How does a small helical protein grip a patch of greasy side chains with charged and polar groups at its edges? Covering nonpolar surface is favorable, but the shapes must fit, and any polar group stripped of water needs a new partner. That is the problem posed by this site on the hydrogenase maturation protease from Pleurocapsales.

The target sequence: MISVKSLVIGYGNSLRSDDAIGIEVAKIVASWHLPNVRSLALHQLTPELAVELVKVELAIFVDASEAANSDVVELHALKPSTSLDLKSHFSDPKALLGLTQALFGKSPQAWWVIVPGVDFQLGDRLTPTAQQGIEQASNEVKNLLNTMGKVRTTNYHPSSPIGSKKTENHARSQYDAKYFRYCDRSSTAK

The starting design, a 66-residue minibinder: MSKKEEKRKLKRKFSNFMRKVMRAKGFDVSKAKNLEDLLKLLEKKDKELYEIFKKIGSAMMKEIDN

The two are predicted to dock like this:
């Protein structure tokens, strides 16, 4: 099984509190160091991204939303827009995929991960809702990469097994290069 | 903030965008000095792509005028 080239794009204004959710998810994905996966943390979508999108077979867009109807992460399969829609100001991944299709004759399989936020005022802190959403979205991105991106898991040992620490001295339990060593999950990183 | 200045910035951004796409498609754009050169090159070499960029450019100019 060969993993496909995948691109994760987390976007939002990191100066606006929960609008940083997409950026934080992109940072978490980057910390996994997965083969054939690139992760971009951007302030906004731009038309130049079509050049990056054409290079991959799977694209995952991660965005924060103030939508009032849920505190649950939403997952939407995307298709490129059937015509060029330049009025969206490229805040809409469907328009960007449509542009990619128009310019290059192809576009990747794509998913939109929408994460609820509650505070979008100026600020650099994340609400508890946003922190929970980041964790949930990261898991959804990982699942998409595994299922749709065919990320190889056969020789992969996630670092998440927190269980008993007693096996940590075990030399053979070293995390292989493909890991979340990423992977130092306890690095809590970011 | 003037409309003239907005149009100048937009032409520069559009030119940079065109260069990126054209390079990604294998064009040599090193001799093109401005947007007009890029459009001439594209019209000659890839008329379908030329028409797409004309649409994009036209739509972008409409936004400034609104």
């Amino acid at each position: 099984m060969i993993s496909v080239k995948s691109l994760v794009i987390g976007y939002g204004n990191s100066l606006r509190s929960d609008d940083a959710i997409g950026i934080e998810v992109a940072k978490i994905v980057a910390s996994w160091h997965l083969p054939n996966v690139r992760s971009l943390a951007l302030h906004q979508l731009t038309p130049e991204l079509a050049v990056e999108l054409v290079k991959v077979e799977l694209a995952i867009f991660v965005d924060a939303s103030e939508a009032a109807n849920s505190d649950v992460v939403e997952l939407h399969a995307l298709k490129p827009s059937t015509s060029l829609d330049l009025k969206s100001h490229f805040s809409d991944p469907k328009a960007l995929l449509g542009l990619t299709q128009a310019l290059f004759g192809k576009s990747p399989q794509a998913w939109w991960v929408i994460v609820p936020g509650v505070d979008f005022q100026l600020g650099d802190r994340l609400t508890p809702t946003a922190q929970q959403g980041i964790e949930q979205a990261s898991n959804e991105v990982k699942n998409l990469l595994n299922t749709m991106g065919k990320v190889r898991t056969t020789n992969y040992h996630p670092s998440s097994p927190i269980g008993s620490k007693k096996t940590e001295n075990h030399a053979r339990s070293q995390y292989d290069a493909k890991y979340f060593r990423y992977c130092d999950r306890s690095s809590t990183a970011k | 903030m003037s409309k003239k200045e907005e149009k100048r910035k937009l032409k520069r951004k559009f030119s940079n965008f065109m260069r990126k796409v054209m390079r990604a498609k294998g064009f040599d754009v090193s001799k093109a000095k401005n947007l007009e050169d890029l459009l001439k090159l594209l019209e000659k070499k890839d008329k379908e792509l030329y028409e797409i960029f004309k649409k994009i450019g036209s739509a972008m100019m409409k936004e400034i005028d609104n």

All structures here are modeled, so read every effect on binding as a prediction, not a measurement.

The site includes target P47, E48, L103 and F104 in helices, and L84, L86 and H89 in and around a loop region. The binder meets it with helices 1 and 3. Each round edits the incumbent, the best design so far, which is initially the starting design. Edits always refer to binder residues.

## Round 1: F17V+V21I+L49M

In helix 1, binder F17 rests against target P47, E48 and L103, and binder V21 against target L103 and F104. Binder L49, in helix 3, also meets target L103. Predicted binding by the variant trails that of the incumbent by a wide margin. No reliable bound arrangement emerges. All the new residues are nonpolar, which suggests that shape matters too, though no single edit can be blamed.

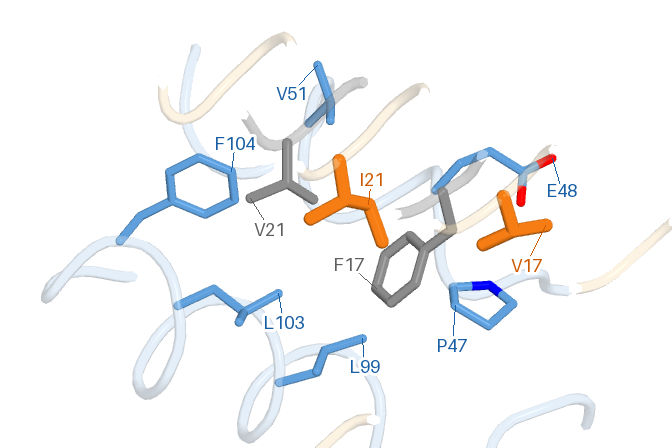
F17V and V21I near target P47, E48, L103 and F104, with old side chains gray, new ones orange and target residues blue. The close-ups each come from a single predicted structure, whose polar contacts are dashed; only those that persist from model to model count as bonds in the text.

## Round 2: F17Y+K25G+A59L

Binder F17 lies on target P47, E48 and L103. Binder K25 hydrogen-bonds to the backbone of target L103 and leans on target F104, while binder A59 touches target L86. In this variant, the modeled bond with the target is much weaker than in the incumbent. Its placement is uncertain. An added hydroxyl, a lost lysine side chain and extra bulk at 59 could each contribute.

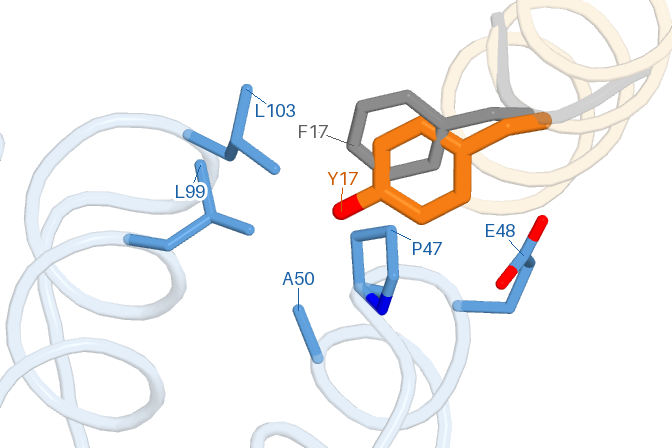
F17Y laid onto the earlier design's pose, near target P47, E48 and L103.

## Round 3: I56M

Binder I56, in helix 3, sits against target L86. Following I56M, the binder is expected to bind about as strongly as before, so the edit is not kept. The longer methionine reaches target P47 and L99 as well as L86, and binder M60 and E63 pick up target S88. More contact need not mean more affinity, perhaps because ordering a flexible chain has a cost.

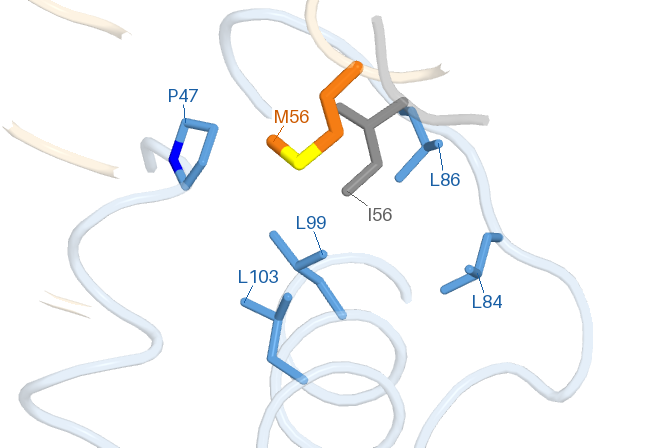
I56M among target P47, L84, L86, L99 and L103.

## Round 4: F17R

This edit puts a charged chain in place of the binder ring that spans target P47, E48 and L103. It sharply lowers predicted affinity. The binder adopts a different pose, with R17 touching only target L103. Arginine might seem a natural partner for target E48, but no such pair forms. The ring's nonpolar packing is probably what is missed.

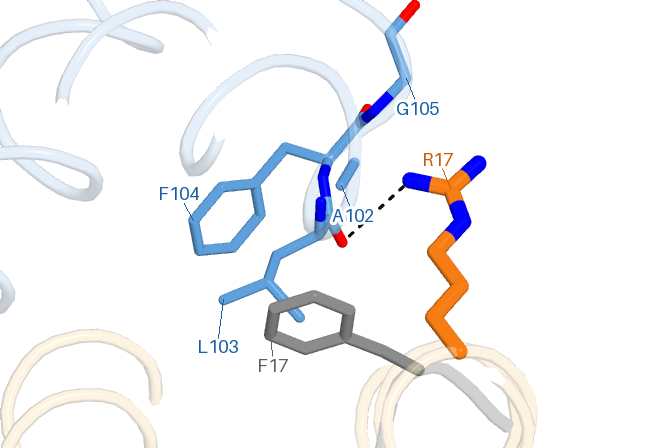
F17R near target A102, L103 and F104, with the old binder laid onto the new pose.

## Round 5: F17W+L49Y+K55E

Binder F17 and L49 both press on target L103, with F17 also covering P47 and E48. Binder K55 only grazes target L86. Relative to the incumbent, this variant is predicted to bind far worse. It finds no dependable pose. Two enlarged side chains may crowd the interface, but their effects cannot be separated from the charge reversal.

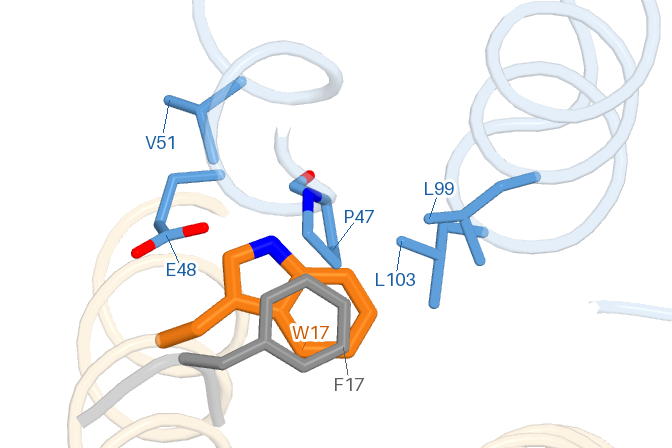
F17W beside target P47, E48, V51, L99 and L103.

## Round 6: K55I

Binder K55 sits in helix 3 at the margin of the interface, brushing target L86. Computed binding by the K55I variant falls short of the incumbent's. Isoleucine makes only glancing contact with target L84 and L86, so little new surface seems to be buried. The contacts do not explain the loss.

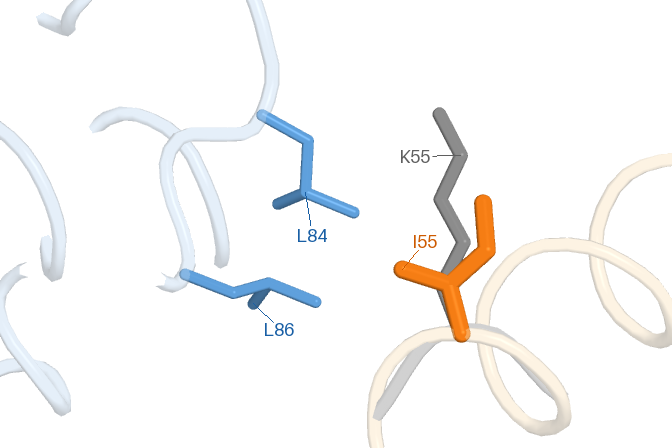
K55I near target L84 and L86, with the old binder laid onto the new pose.

## Round 7: F17N

Here a small amide replaces binder F17, which covers target P47, E48 and L103. In the F17N variant, the predicted bond with the target is weaker than in the incumbent. The pose changes, and N17 touches target L103 and hydrogen-bonds to its backbone. That bond apparently cannot make up for the ring's lost packing on target P47 and E48.

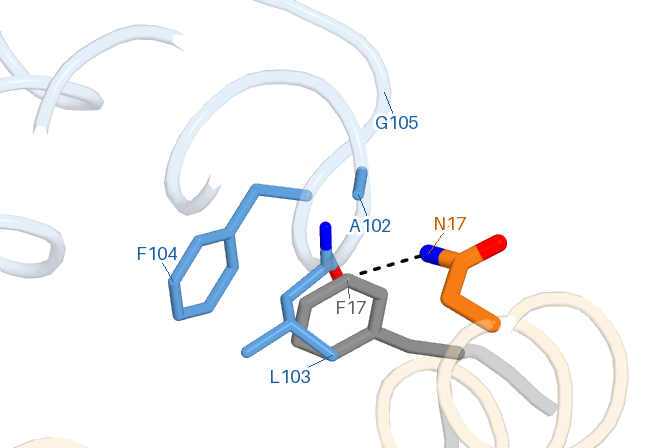
F17N near target A102, L103 and F104, with the old binder laid onto the new pose.

## Round 8: K13W

Binder K13, one helical turn from F17, makes only faint contact with target E48. Following K13W, the binder is predicted to bind more strongly, and this variant becomes the incumbent. W13 lies against target P47 and E48 and hydrogen-bonds to E48. Tryptophan likely suits this mixed surface because it offers both a broad face for proline and an NH donor for glutamate.

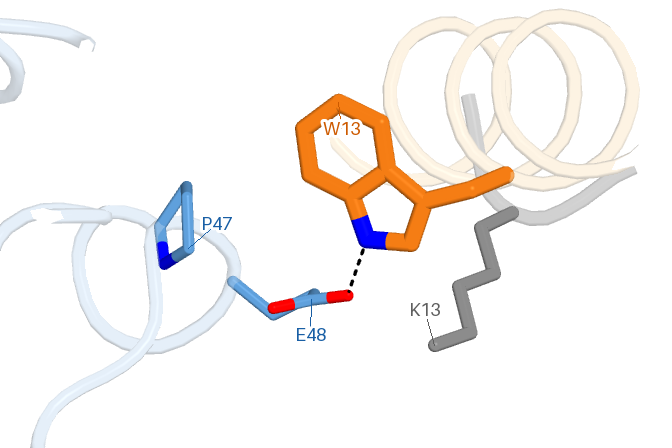
K13W beside target P47 and E48.

## Round 9: F17M+L49Q+I52S

In the incumbent, which now carries W13, binder F17 covers target P47 and E48. Binder L49 meets target L103, and binder I52 meets target A102. Together these edits greatly lower modeled affinity. No trustworthy complex results. Plausibly, polar groups are poor partners for target A102 and L103, and methionine is a poor stand-in for a ring, but neither idea is tested alone.

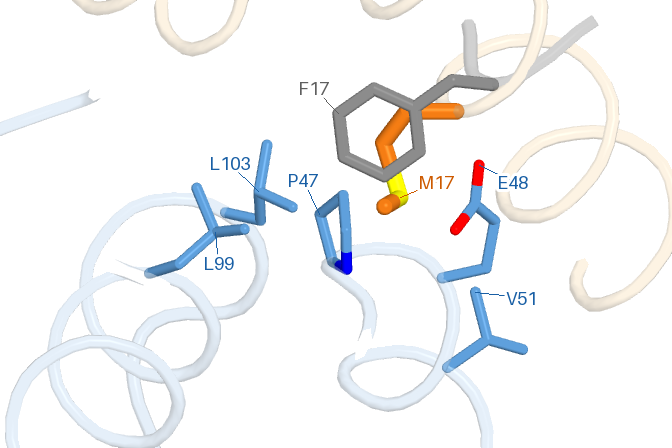
F17M near target P47, E48, V51, L99 and L103.

## Round 10: K20D+I52L+E63Q

Binder K20 skims target E48 and V51, binder I52 rests on target A102, and binder E63 lightly touches target H89. Relative to the incumbent, this variant is expected to bind about the same, and it is set aside. The pose shifts, and L52 contacts target A102 and L103. D20 brushes target V51, and Q63 brushes target L86, K87 and Y182. A conservative swap plus two peripheral edits may simply disturb little.

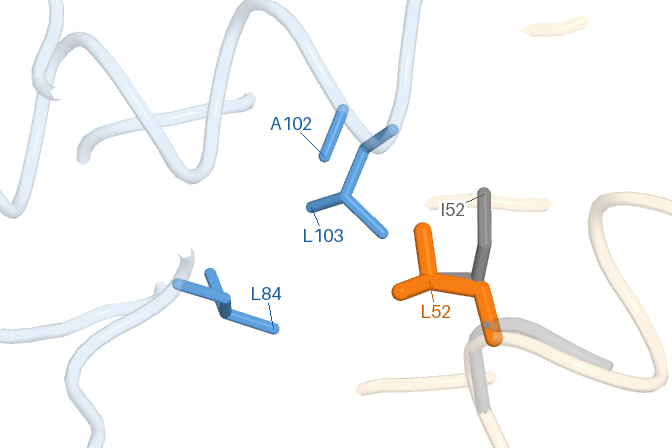
I52L near target L84, A102 and L103, with the old binder laid onto the new pose.

## Round 11: K55E

In the incumbent, binder K55 has no lasting contact with the target. Predicted binding by the K55E variant resembles that of the incumbent, which stays in place. The pose shifts, and E55 just grazes target L84 and L86. This side chain probably remains mostly in water, where either charge is acceptable.

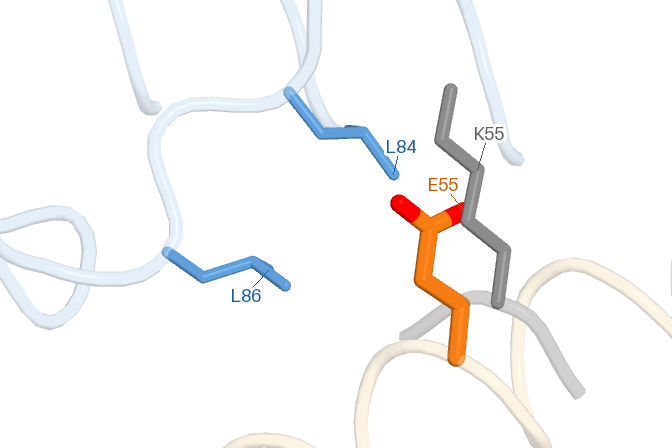
K55E near target L84 and L86.

## Round 12: A24D

Binder A24, in helix 1, sets its methyl group against target F104. In the A24D variant, the bond with the target is computed to be far weaker than in the incumbent. No convincing pose is found. Aspartate is larger and charged, and holding it against a nonpolar ring would likely cost both room and hydration.

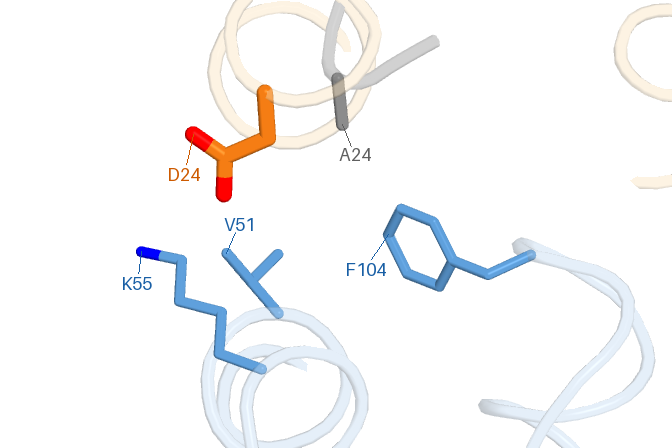
A24D near target V51, K55 and F104.

## Round 13: K25V

Binder K25 both lies along target F104 and hydrogen-bonds to the backbone of target L103. Following K25V, the binder is expected to bind much more weakly. Valine still touches target F104, but the hydrogen bond is gone. The pose shifts, and binder W13 gains target Y182. The lysine's reach and donor group therefore seem important, and glycine in round 2 lacks both as well.

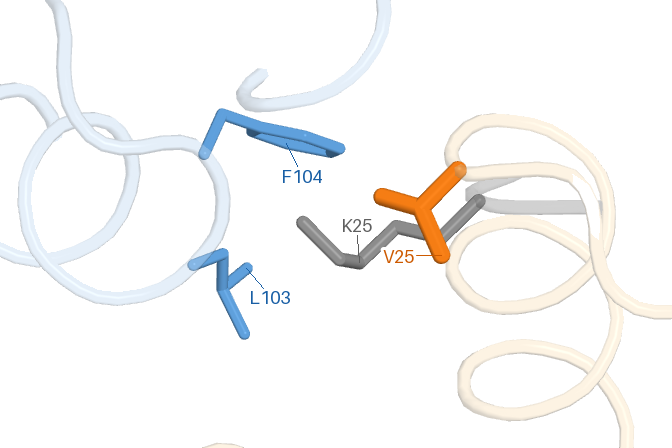
K25V beside target L103 and F104.

## Round 14: W13N+K20N+I56M

Binder W13 covers target P47 and E48 and hydrogen-bonds to E48. Binder K20 skims target E48 and V51, and binder I56 now rests on target L84. The combination lowers predicted affinity. N13 holds no stable contact, N20 brushes target V51, and M56 again reaches target P47, L86 and L99. Losing tryptophan is the likeliest cause, given round 8, although this round does not isolate it.

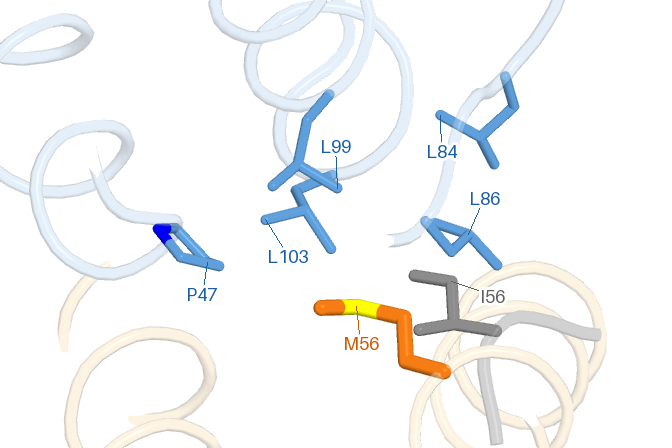
I56M with target P47, L84, L86, L99 and L103 around it.

## Round 15: R12K+L49V+K55E

Binder R12, in helix 1, and binder K55 make no persistent target contact, while binder L49 sits on target L103. Relative to the incumbent, this variant is predicted to bind better, and it takes over with all three edits.

V49 keeps target L103, K12 stays clear of the target, and E55 grazes target L84 and L86. The pose shifts, and binder I52 gains target L84 and L103. A smaller residue at 49 may let helix 3 settle more snugly. K55E alone makes no clear difference in round 11, but the credit here belongs to the combination.

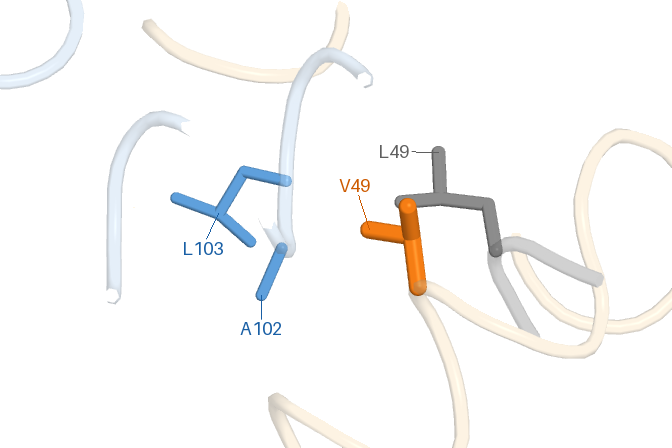
L49V beside target A102 and L103.

## Round 16: F17I+A59Q+E63A

Binder F17 covers target P47 and E48, binder A59 touches target L86, and binder E63 now lies against target H89 and hydrogen-bonds to it. Modeled binding by the variant trails far behind that of the incumbent.

The pose shifts, I17 keeps only target E48, and A63 makes no stable contact. Binder W13 loses target E48, and binder F53 loses target L103. Q59 retains target L86 and hydrogen-bonds to the backbone of target K87, while binder V21 and I56 gain target V51 and L86, respectively. These gains apparently cannot offset the losses, which cannot be assigned to one edit.

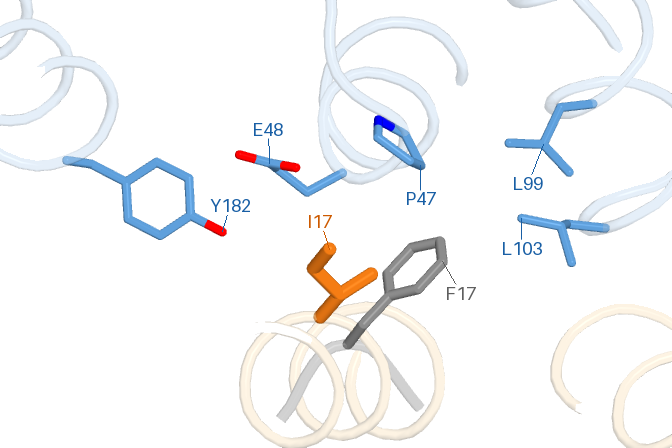
F17I near target P47, E48, L99, L103 and Y182.

## What this target asks of a binder

The best design overall comes from round 15 and carries R12K+K13W+L49V+K55E. It is predicted to bind far better than the starting design, with a confidently modeled interface.

Its sequence: MSKKEEKRKLKKWFSNFMRKVMRAKGFDVSKAKNLEDLLKLLEKKDKEVYEIFKEIGSAMMKEIDN

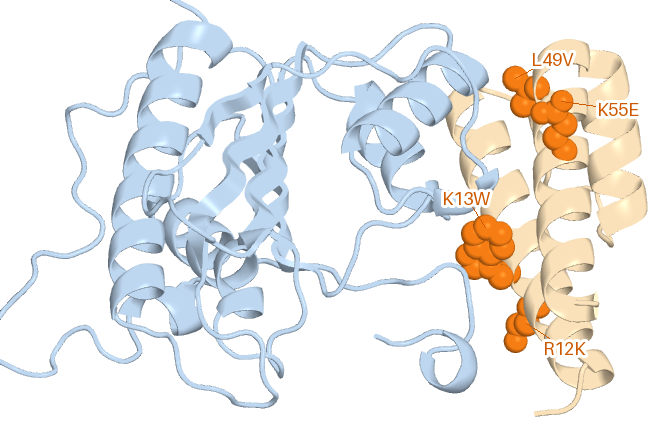
The final complex, with the target pale blue, the binder pale orange and side chains that differ from the start as orange spheres.

On binder helix 1, the predictions favor aromatic rings over target P47 and E48. Tryptophan at 13 adds a hydrogen bond and also reaches target Y182. Phenylalanine is preferred at 17, where every variant with a replacement fares worse, though only arginine and asparagine are tested alone. Target L103 and F104 are best served by compact nonpolar residues, binder V21 and A24, and by binder K25, which reaches the target backbone.

On helix 3, the favored design sets V49, I52 and F53 around target L103, with A59 on target L86, M60 on target Y182 and E63 bonded to target H89. The evidence here is less direct, since these positions are never edited singly. Binder position 55 accepts either charge, and 56 tolerates methionine.

The predictions argue against replacing the ring at binder 17, putting an acid at 24, removing the donor at 25 or placing isoleucine at 55. They favor well-fitted nonpolar packing supported by well-placed hydrogen bonds, and they do not reward extra contacts for their own sake.